# Minibinder mutations against a carboxymuconolactone decarboxylase-like protein

The target is a carboxymuconolactone decarboxylase-like domain-containing protein from the Mycobacterium avium complex.

Target sequence: MCCRMSSEHNQLSSNVLRRLSSEETEGTVNRVLSKLEESGRNLDITAVLANWGPGFRPFVMMSDALLFRGVLTPVDREVAVLLTAHLHQLAYEWKEHLVMAREAGVTDDQIAAIAENRWRTAPEAVFTASQRMVLEVIETLVADRRLTPELWGRTCDRLGPDAALELLMAYGWWGGFVRVVIESVLPLSDTPSSSTPG

Starting binder: PPPSLSPAERRRLWAELRRLEDRLRARRAAEYRARRAARGGGDDDDADDDEEIDDMFFMQSVILGRFAGPESPSFLEALVLLKRLLRA

Folding the sequences together gives this model.
Amino acid sequence: MCCRMSSEHNQLSSNVLRRLSSEETEGTVNRVLSKLEESGRNLDITAVLANWGPGFRPFVMMSDALLFRGVLTPVDREVAVLLTAHLHQLAYEWKEHLVMAREAGVTDDQIAAIAENRWRTAPEAVFTASQRMVLEVIETLVADRRLTPELWGRTCDRLGPDAALELLMAYGWWGGFVRVVIESVLPLSDTPSSSTPG
Amino acid sequence: PPPSLSPAERRRLWAELRRLEDRLRARRAAEYRARRAARGGGDDDDADDDEEIDDMFFMQSVILGRFAGPESPSFLEALVLLKRLLRA
């Protein structure tokens, strides 16, 4: 008979998808997670996603493609991620990407305008034309779930079709896939950062 | 704080880093294919997975400084490292 009603069982049930260390994993997940740990790149979300055997390696490789191999400039990507995080109220995503955005060169004025959702009325010099295109695309995807052919055409004209496609992939990644995990699973995990003491 | 670069200089440095990065990735991909062919083309999925992951982390370590921005020593060190690796 399964023990489902004890107070200890209730605590364990609420933490069923813990942040894993590589010692708790096998096969491909172990090999990939071990290398993340060795490189100092073991994030809370990757430790949670290590519970997903078939998807863990593809997740790590897609994250690499979007963060390190993309044609979308780091500045444009981080502007997209910050507005995505703001509009979806993703504190975890905002915090992680605020650091990356500043390092990529997103300015404090830009960050403030995004955080207050006032990029449309900010003085024109605050954002480049490329950044404004990115912001318009993200806002439209959040509000309408799709782009019109006219907006898609303008996006491709401004960014180039490769970067425009990558912008859609980035929104699907941070605004869809990662968002769902952050909102649904990460708050239920055992303890944030307990597996990464300084 | 260090002096800021002009917008044109920032764009040029980002473009150069991407160009060098793309060249190094292309060379490493060719080297991987050559090593795989030298193994007789056998499918050892674990060895291929490990090598691909190792390559990913190697490339990230080479360009990790890019997130510090072109004004930082870390970004400039990444450019220098990329140039040295491509000349070797």

All structures and binding effects here are computed predictions, not measurements.

## Glu52Arg

Glu52Arg, in the binder's second helix, is expected to hurt. In the starting design, our reference, Glu52 forms a salt bridge with target Arg57 and rests against Met61. The mutant cannot be placed reliably, probably because reversing the charge turns attraction into repulsion.

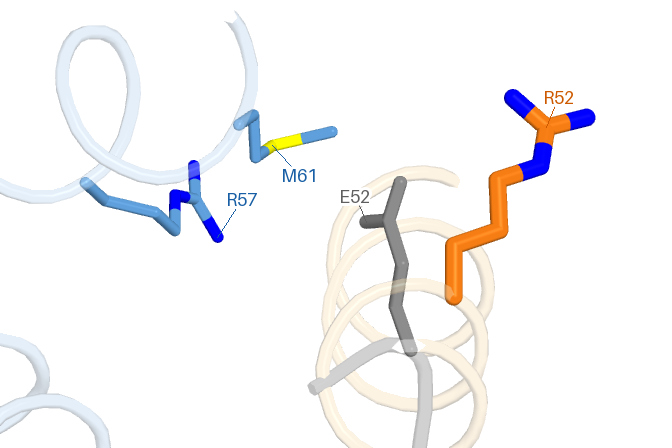
Glu52Arg with target Arg57 and Met61, showing the old side chain in gray, the new in orange and target residues in blue. Throughout, dashed lines are the polar contacts of just the one model drawn; a bond that most other predictions lack is treated as absent in the text.

## Phe67Tyr

Phe67Tyr, near the end of that helix, is predicted to be tolerated, with no clear gain. Binder Phe67 contacts target Leu67, Phe68 and Arg77 and shares a backbone hydrogen bond with Ala104. Tyrosine keeps only the Phe68 packing but hydrogen-bonds to Arg77 and the Leu67 backbone. The trade appears even, and phenylalanine stays.

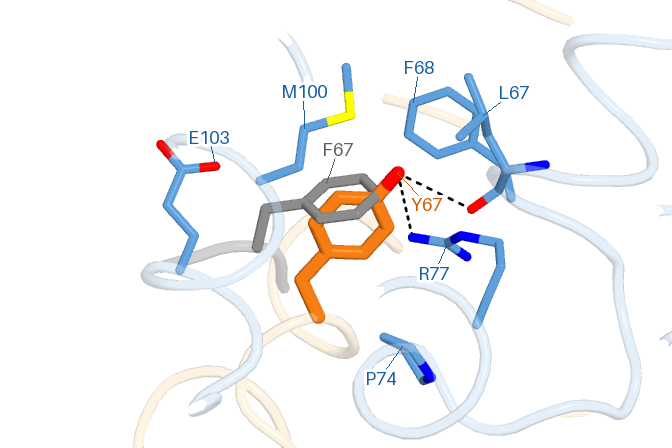
Phe67Tyr with target Leu67, Phe68 and Arg77.

## Asp49Glu

With Asp49Glu, in the second helix, the modelled interaction gets stronger. Aspartate forms salt bridges with target Arg31 and Arg57. Glutamate gives these up, still lies against Arg57, and hydrogen-bonds to target Thr28, perhaps thanks to its longer reach. Binder Arg66 also gains a hydrogen bond to the target's Gly70 backbone. This mutant becomes the reference.

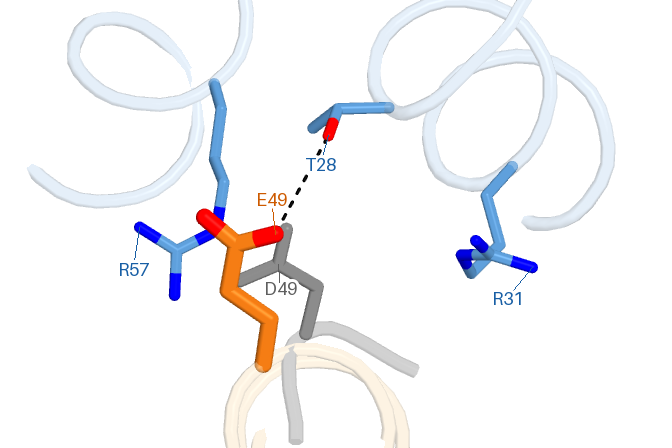
Asp49Glu with target Thr28, Arg31 and Arg57.

## Arg66Tyr

Arg66Tyr is predicted to destabilize the complex severely. From the second helix, arginine hydrogen-bonds to the backbone of target Phe68 and Gly70 and leans on Phe68 and Arg69. No dependable binding geometry emerges for the mutant. A rigid ring with one hydroxyl probably cannot replace a flexible side chain rich in hydrogen-bond donors.

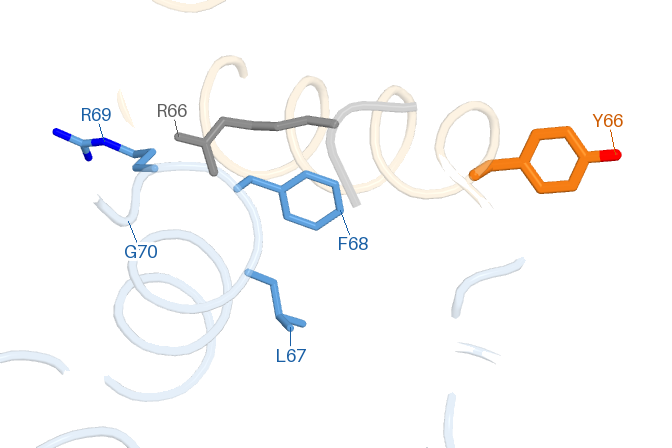
Arg66Tyr, laid onto the earlier design's pose, with target Phe68, Arg69 and Gly70.

## Arg18Val

In the binder's first helix, Arg18Val is predicted to be damaging. Arg18 reaches a target loop, hydrogen-bonding to the Gly70 backbone and touching Val71. Valine is short and has no side-chain donor, which may explain why the mutant's position is uncertain.

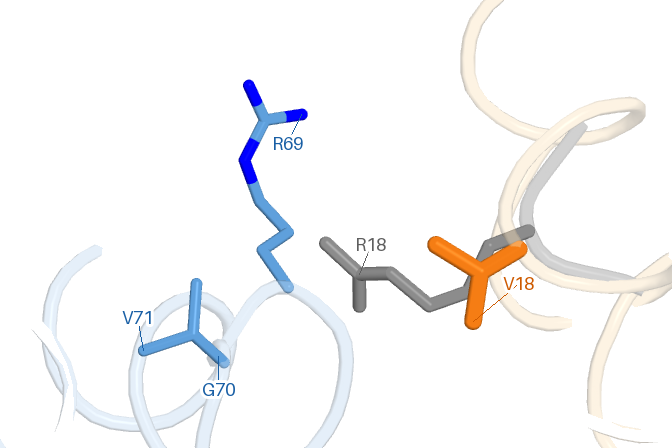
Arg18Val with target Gly70 and Val71.

## Asp54Tyr

The modelled interaction gets much weaker with Asp54Tyr. Asp54, midway along the second helix, pairs with target Lys35 in a salt bridge. Tyrosine removes the charge and adds bulk, either of which could be why the mutant finds no convincing fit.

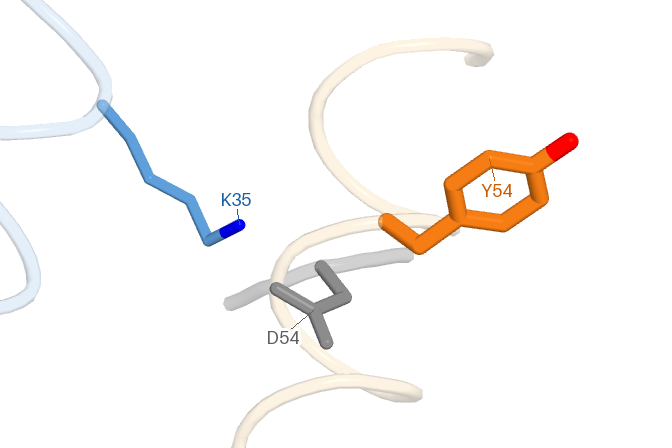
Asp54Tyr, laid onto the earlier design's pose, with target Lys35.

## Arg18Phe

Arg18Phe is expected to hurt badly, and its placement is unreliable. A ring could in principle cover target Val71, but it cannot supply arginine's hydrogen bond to Gly70. Together with the valine mutant, this suggests that a hydrophobic side chain, small or large, is not enough here.

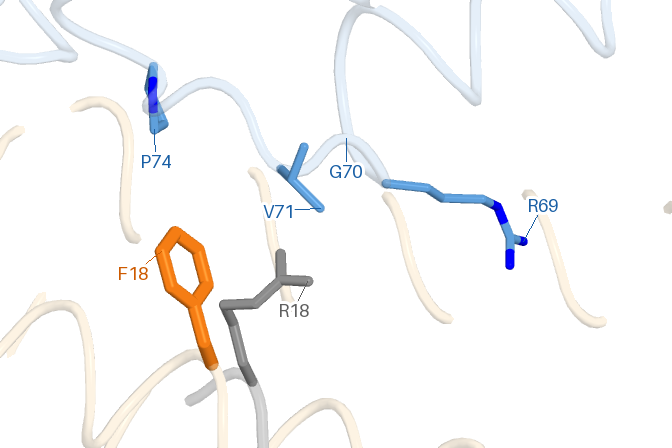
Arg18Phe with target Gly70, Val71 and Pro74.

## Arg66Ile and Phe67Lys

Together, Arg66Ile and Phe67Lys are predicted to be very damaging. Isoleucine cannot make arginine's hydrogen bonds to the target backbone at Phe68 and Gly70. Lysine puts a positive charge where phenylalanine lies against target Leu67, Arg77 and Met100. The mutant has no well-defined pose, and the two effects cannot be separated.

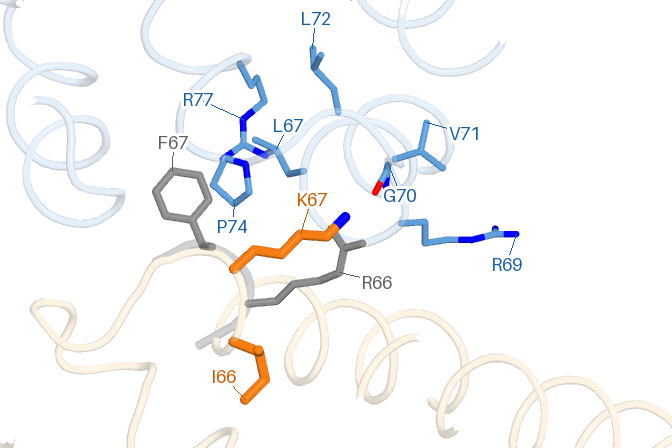
Arg66Ile and Phe67Lys, laid onto the earlier design's pose, with target Leu67, Gly70 and Arg77.

## Phe67Trp

Phe67Trp is predicted to make little difference. The larger ring keeps contact with target Met100 and exchanges Leu67 and Arg77 for Phe68. The site seems to accept different aromatic rings without rewarding extra size, so the reference keeps phenylalanine.

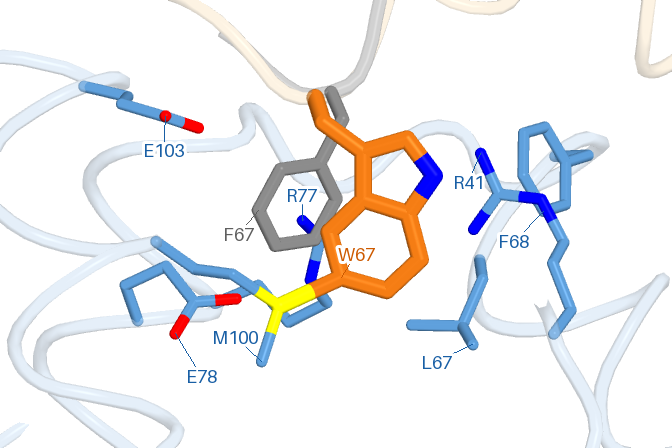
Phe67Trp with target Leu67, Phe68, Arg77 and Met100.

## Met56Trp

Met56Trp is predicted to destabilize the complex greatly. In the middle of the second helix, methionine nestles against target Val60, Met61 and Asp64. The mutant cannot be positioned with confidence, plausibly because a broad, stiff indole does not fit where a slender chain does.

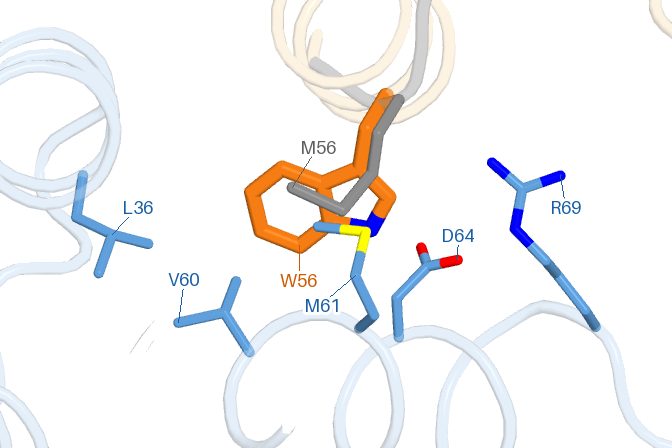
Met56Trp with target Val60, Met61 and Asp64.

## Phe57Met

At the next position, Phe57Met makes the modelled interaction weaker. Binder Phe57 lies against Lys35 and Leu36 on a target helix. Methionine is also hydrophobic but lacks the flat ring that may suit this patch, and the resulting arrangement is uncertain.

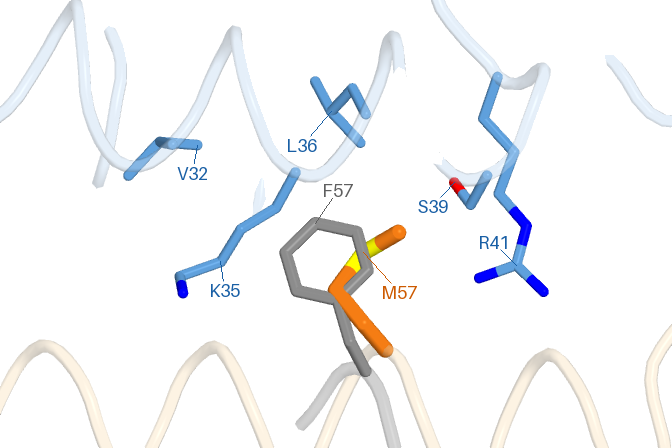
Phe57Met with target Lys35 and Leu36.

## Phe57Gln

Phe57Gln is expected to hurt a great deal, and no reliable pose results. Glutamine both removes the ring and offers a polar amide to target Leu36 and the hydrocarbon stem of Lys35. Its larger penalty than methionine's suggests that hydrophobicity matters here as well as shape.

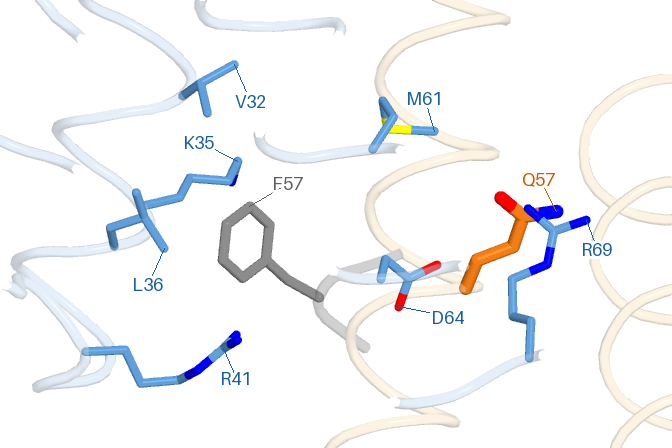
Phe57Gln, laid onto the earlier design's pose, with target Lys35 and Leu36.

## Pro7Asp

Pro7Asp, at the start of the first helix, is predicted to be advantageous. Proline has no consistent contact with the target. Aspartate hydrogen-bonds to target Thr128 and the Ser130 backbone and sits against Ser130, so its carboxylate seems to extend the interface. The mutation enters the reference.

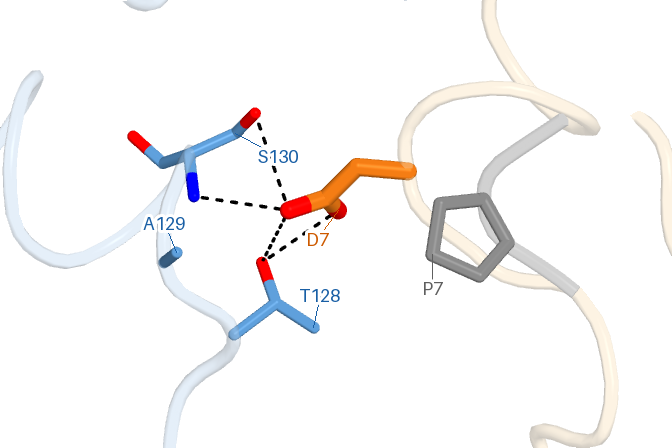
Pro7Asp, with the old binder laid onto the new pose, beside target Thr128, Ala129 and Ser130.

## Phe67Asn

In the reference carrying Asp7 and Glu49, Phe67Asn is predicted to be highly damaging. Here the ring touches target Leu67 and Met100, while the residue's backbone hydrogen-bonds to that of Ala104. Small, polar asparagine probably cannot replace this packing, and the mutant's placement is unresolved.

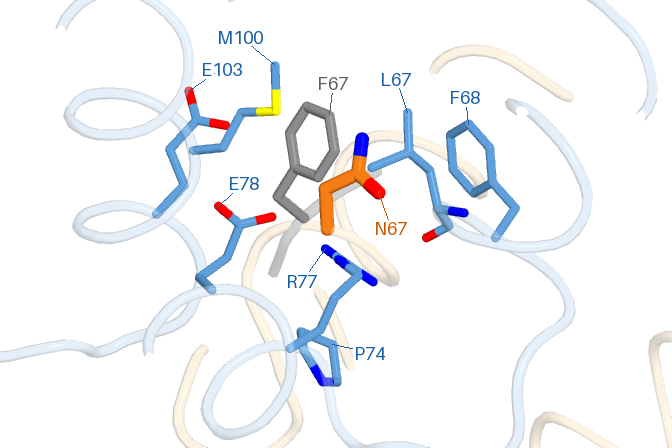
Phe67Asn, laid onto the earlier design's pose, with target Leu67, Arg77 and Met100.

## Trp14Asn

Trp14Asn is expected to hurt. Tryptophan, in the first helix, covers target Val71, Thr73 and Pro74 and hydrogen-bonds to the backbone of Gly70 and Leu72. Asparagine holds no lasting contact, presumably being too small to span the loop. Elsewhere, binder Ile53 gains packing with target Met61, while binder Gln60 loses packing with target Arg41.

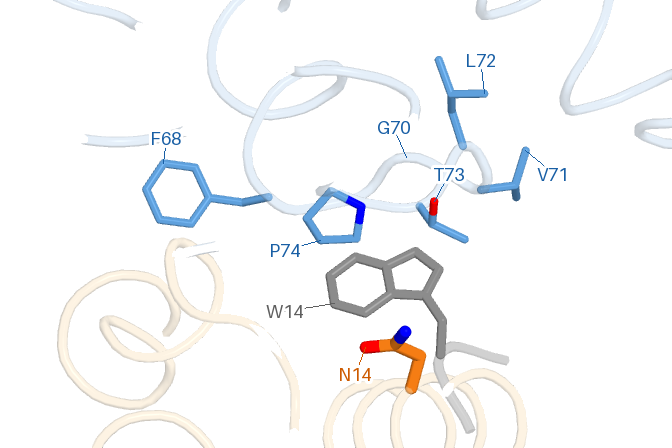
Trp14Asn with the target loop from Gly70 to Pro74.

## Trp14Asn and Phe67Asn

When Trp14Asn and Phe67Asn are combined, the modelled interaction gets far weaker. The binder loses the ring on the target's Gly70–Pro74 loop and the ring against Leu67 and Met100, and no trustworthy pose remains. Each mutation is unfavorable alone in this reference, and neither rescues the other.

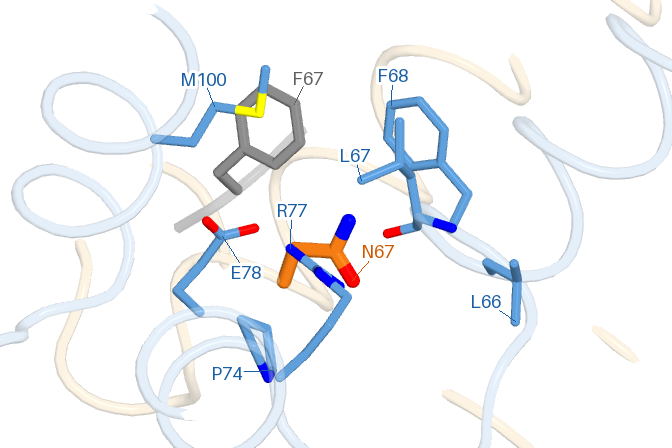
Phe67Asn in the double mutant, laid onto the earlier design's pose, with target Leu67, Arg77 and Met100.

## Asp46Glu and Ala68Arg

The pair Asp46Glu and Ala68Arg is predicted to stabilize the complex. In the second helix, Glu46 keeps aspartate's salt bridge to target Arg31 and adds packing against it. In the loop after that helix, Ala68 only grazes target Pro74, Glu103 and Ala104, whereas arginine settles against the oppositely charged Glu103.

Binder Asp7 also gains a hydrogen bond to the target's Ala129 backbone, while binder Ile63 and Phe67 lose their packing on target Phe68 and Leu67, respectively. Neither mutation can be credited alone, and both join the reference.

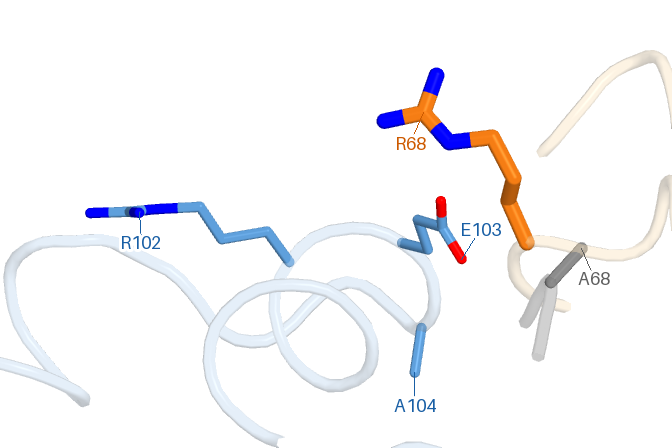
Ala68Arg with target Arg102, Glu103 and Ala104.

## Phe67Asn with Glu46 and Arg68

In this background, Phe67Asn is expected to help. Phenylalanine now only brushes target Pro74 and Glu103, whereas asparagine hydrogen-bonds to target Arg77 and the Leu67 backbone. Binder Trp14 and Arg25 gain hydrogen bonds to the target backbone at Val71 and Phe68, respectively. Binder Ile63 regains target Phe68, although Asp7 lets go of Thr128 and Ala129.

Why does the same mutation fare differently? Probably the ring has already lost its packing, so removing it costs little. Asn67 is kept.

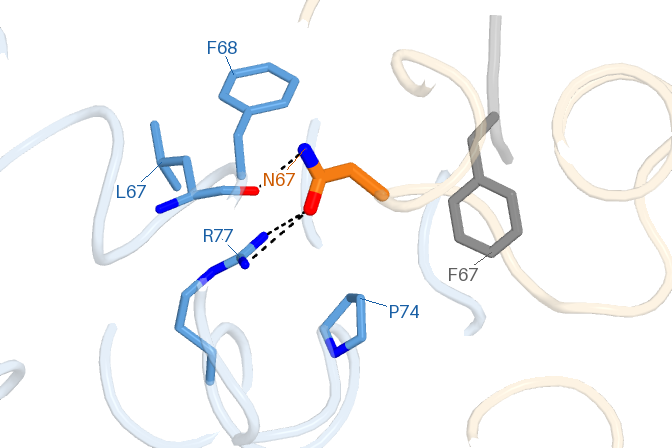
Phe67Asn, with the old binder laid onto the new pose, beside target Leu67, Phe68, Pro74 and Arg77.

## The resulting design

The best design carries Pro7Asp, Asp46Glu, Asp49Glu, Phe67Asn and Ala68Arg. Its modelled interaction is much stronger than the starting binder's, and its interface is confidently predicted.

Final binder: PPPSLSDAERRRLWAELRRLEDRLRARRAAEYRARRAARGGGDDDEADEDEEIDDMFFMQSVILGRNRGPESPSFLEALVLLKRLLRA

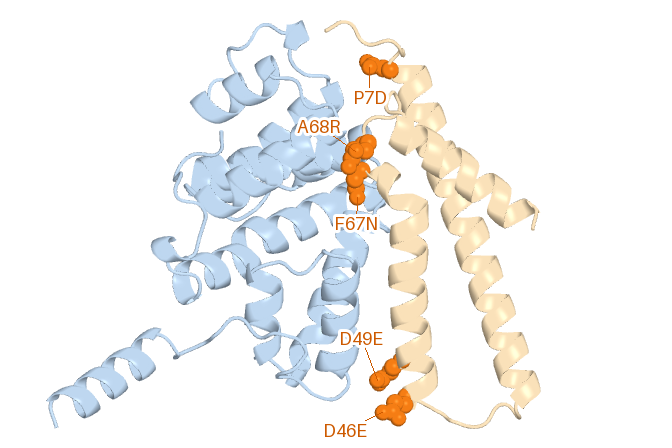
The whole final complex, with the target pale blue, the binder pale orange and side chains that differ from the start as orange spheres.

## What this target wants from a binder

The predictions favor a second helix that presents acids to the target's basic residues. Binder Glu46, Glu49 and Asp50 pair with Arg31, Glu52 with Arg57, and Asp54 with Lys35. Beside them, binder Ile53, a slender Met56 and an aromatic Phe57 cover target Val32, Leu36, Val60 and Met61. Binder Gln60 hydrogen-bonds to target Arg41 and Asp64, while Ile63 and Leu64 rest on target Phe68.

Around the target's Leu67–Pro74 stretch, the models favor a large ring at binder position 14 and long hydrogen-bond donors, the arginines at 18 and 66. Binder Arg68 adds a salt bridge to target Glu103. Position 67 depends on context: an aromatic ring is preferred while it packs well, and asparagine once Glu46 and Arg68 are present. Asp7 is favorable when introduced, but makes no steady contact in the final model.

The predictions argue against reversing the charge at 52, placing bulky rings at 54 or 56, removing the rings at 14 or 57, and replacing the arginines at 18 or 66 with hydrophobic or aromatic residues.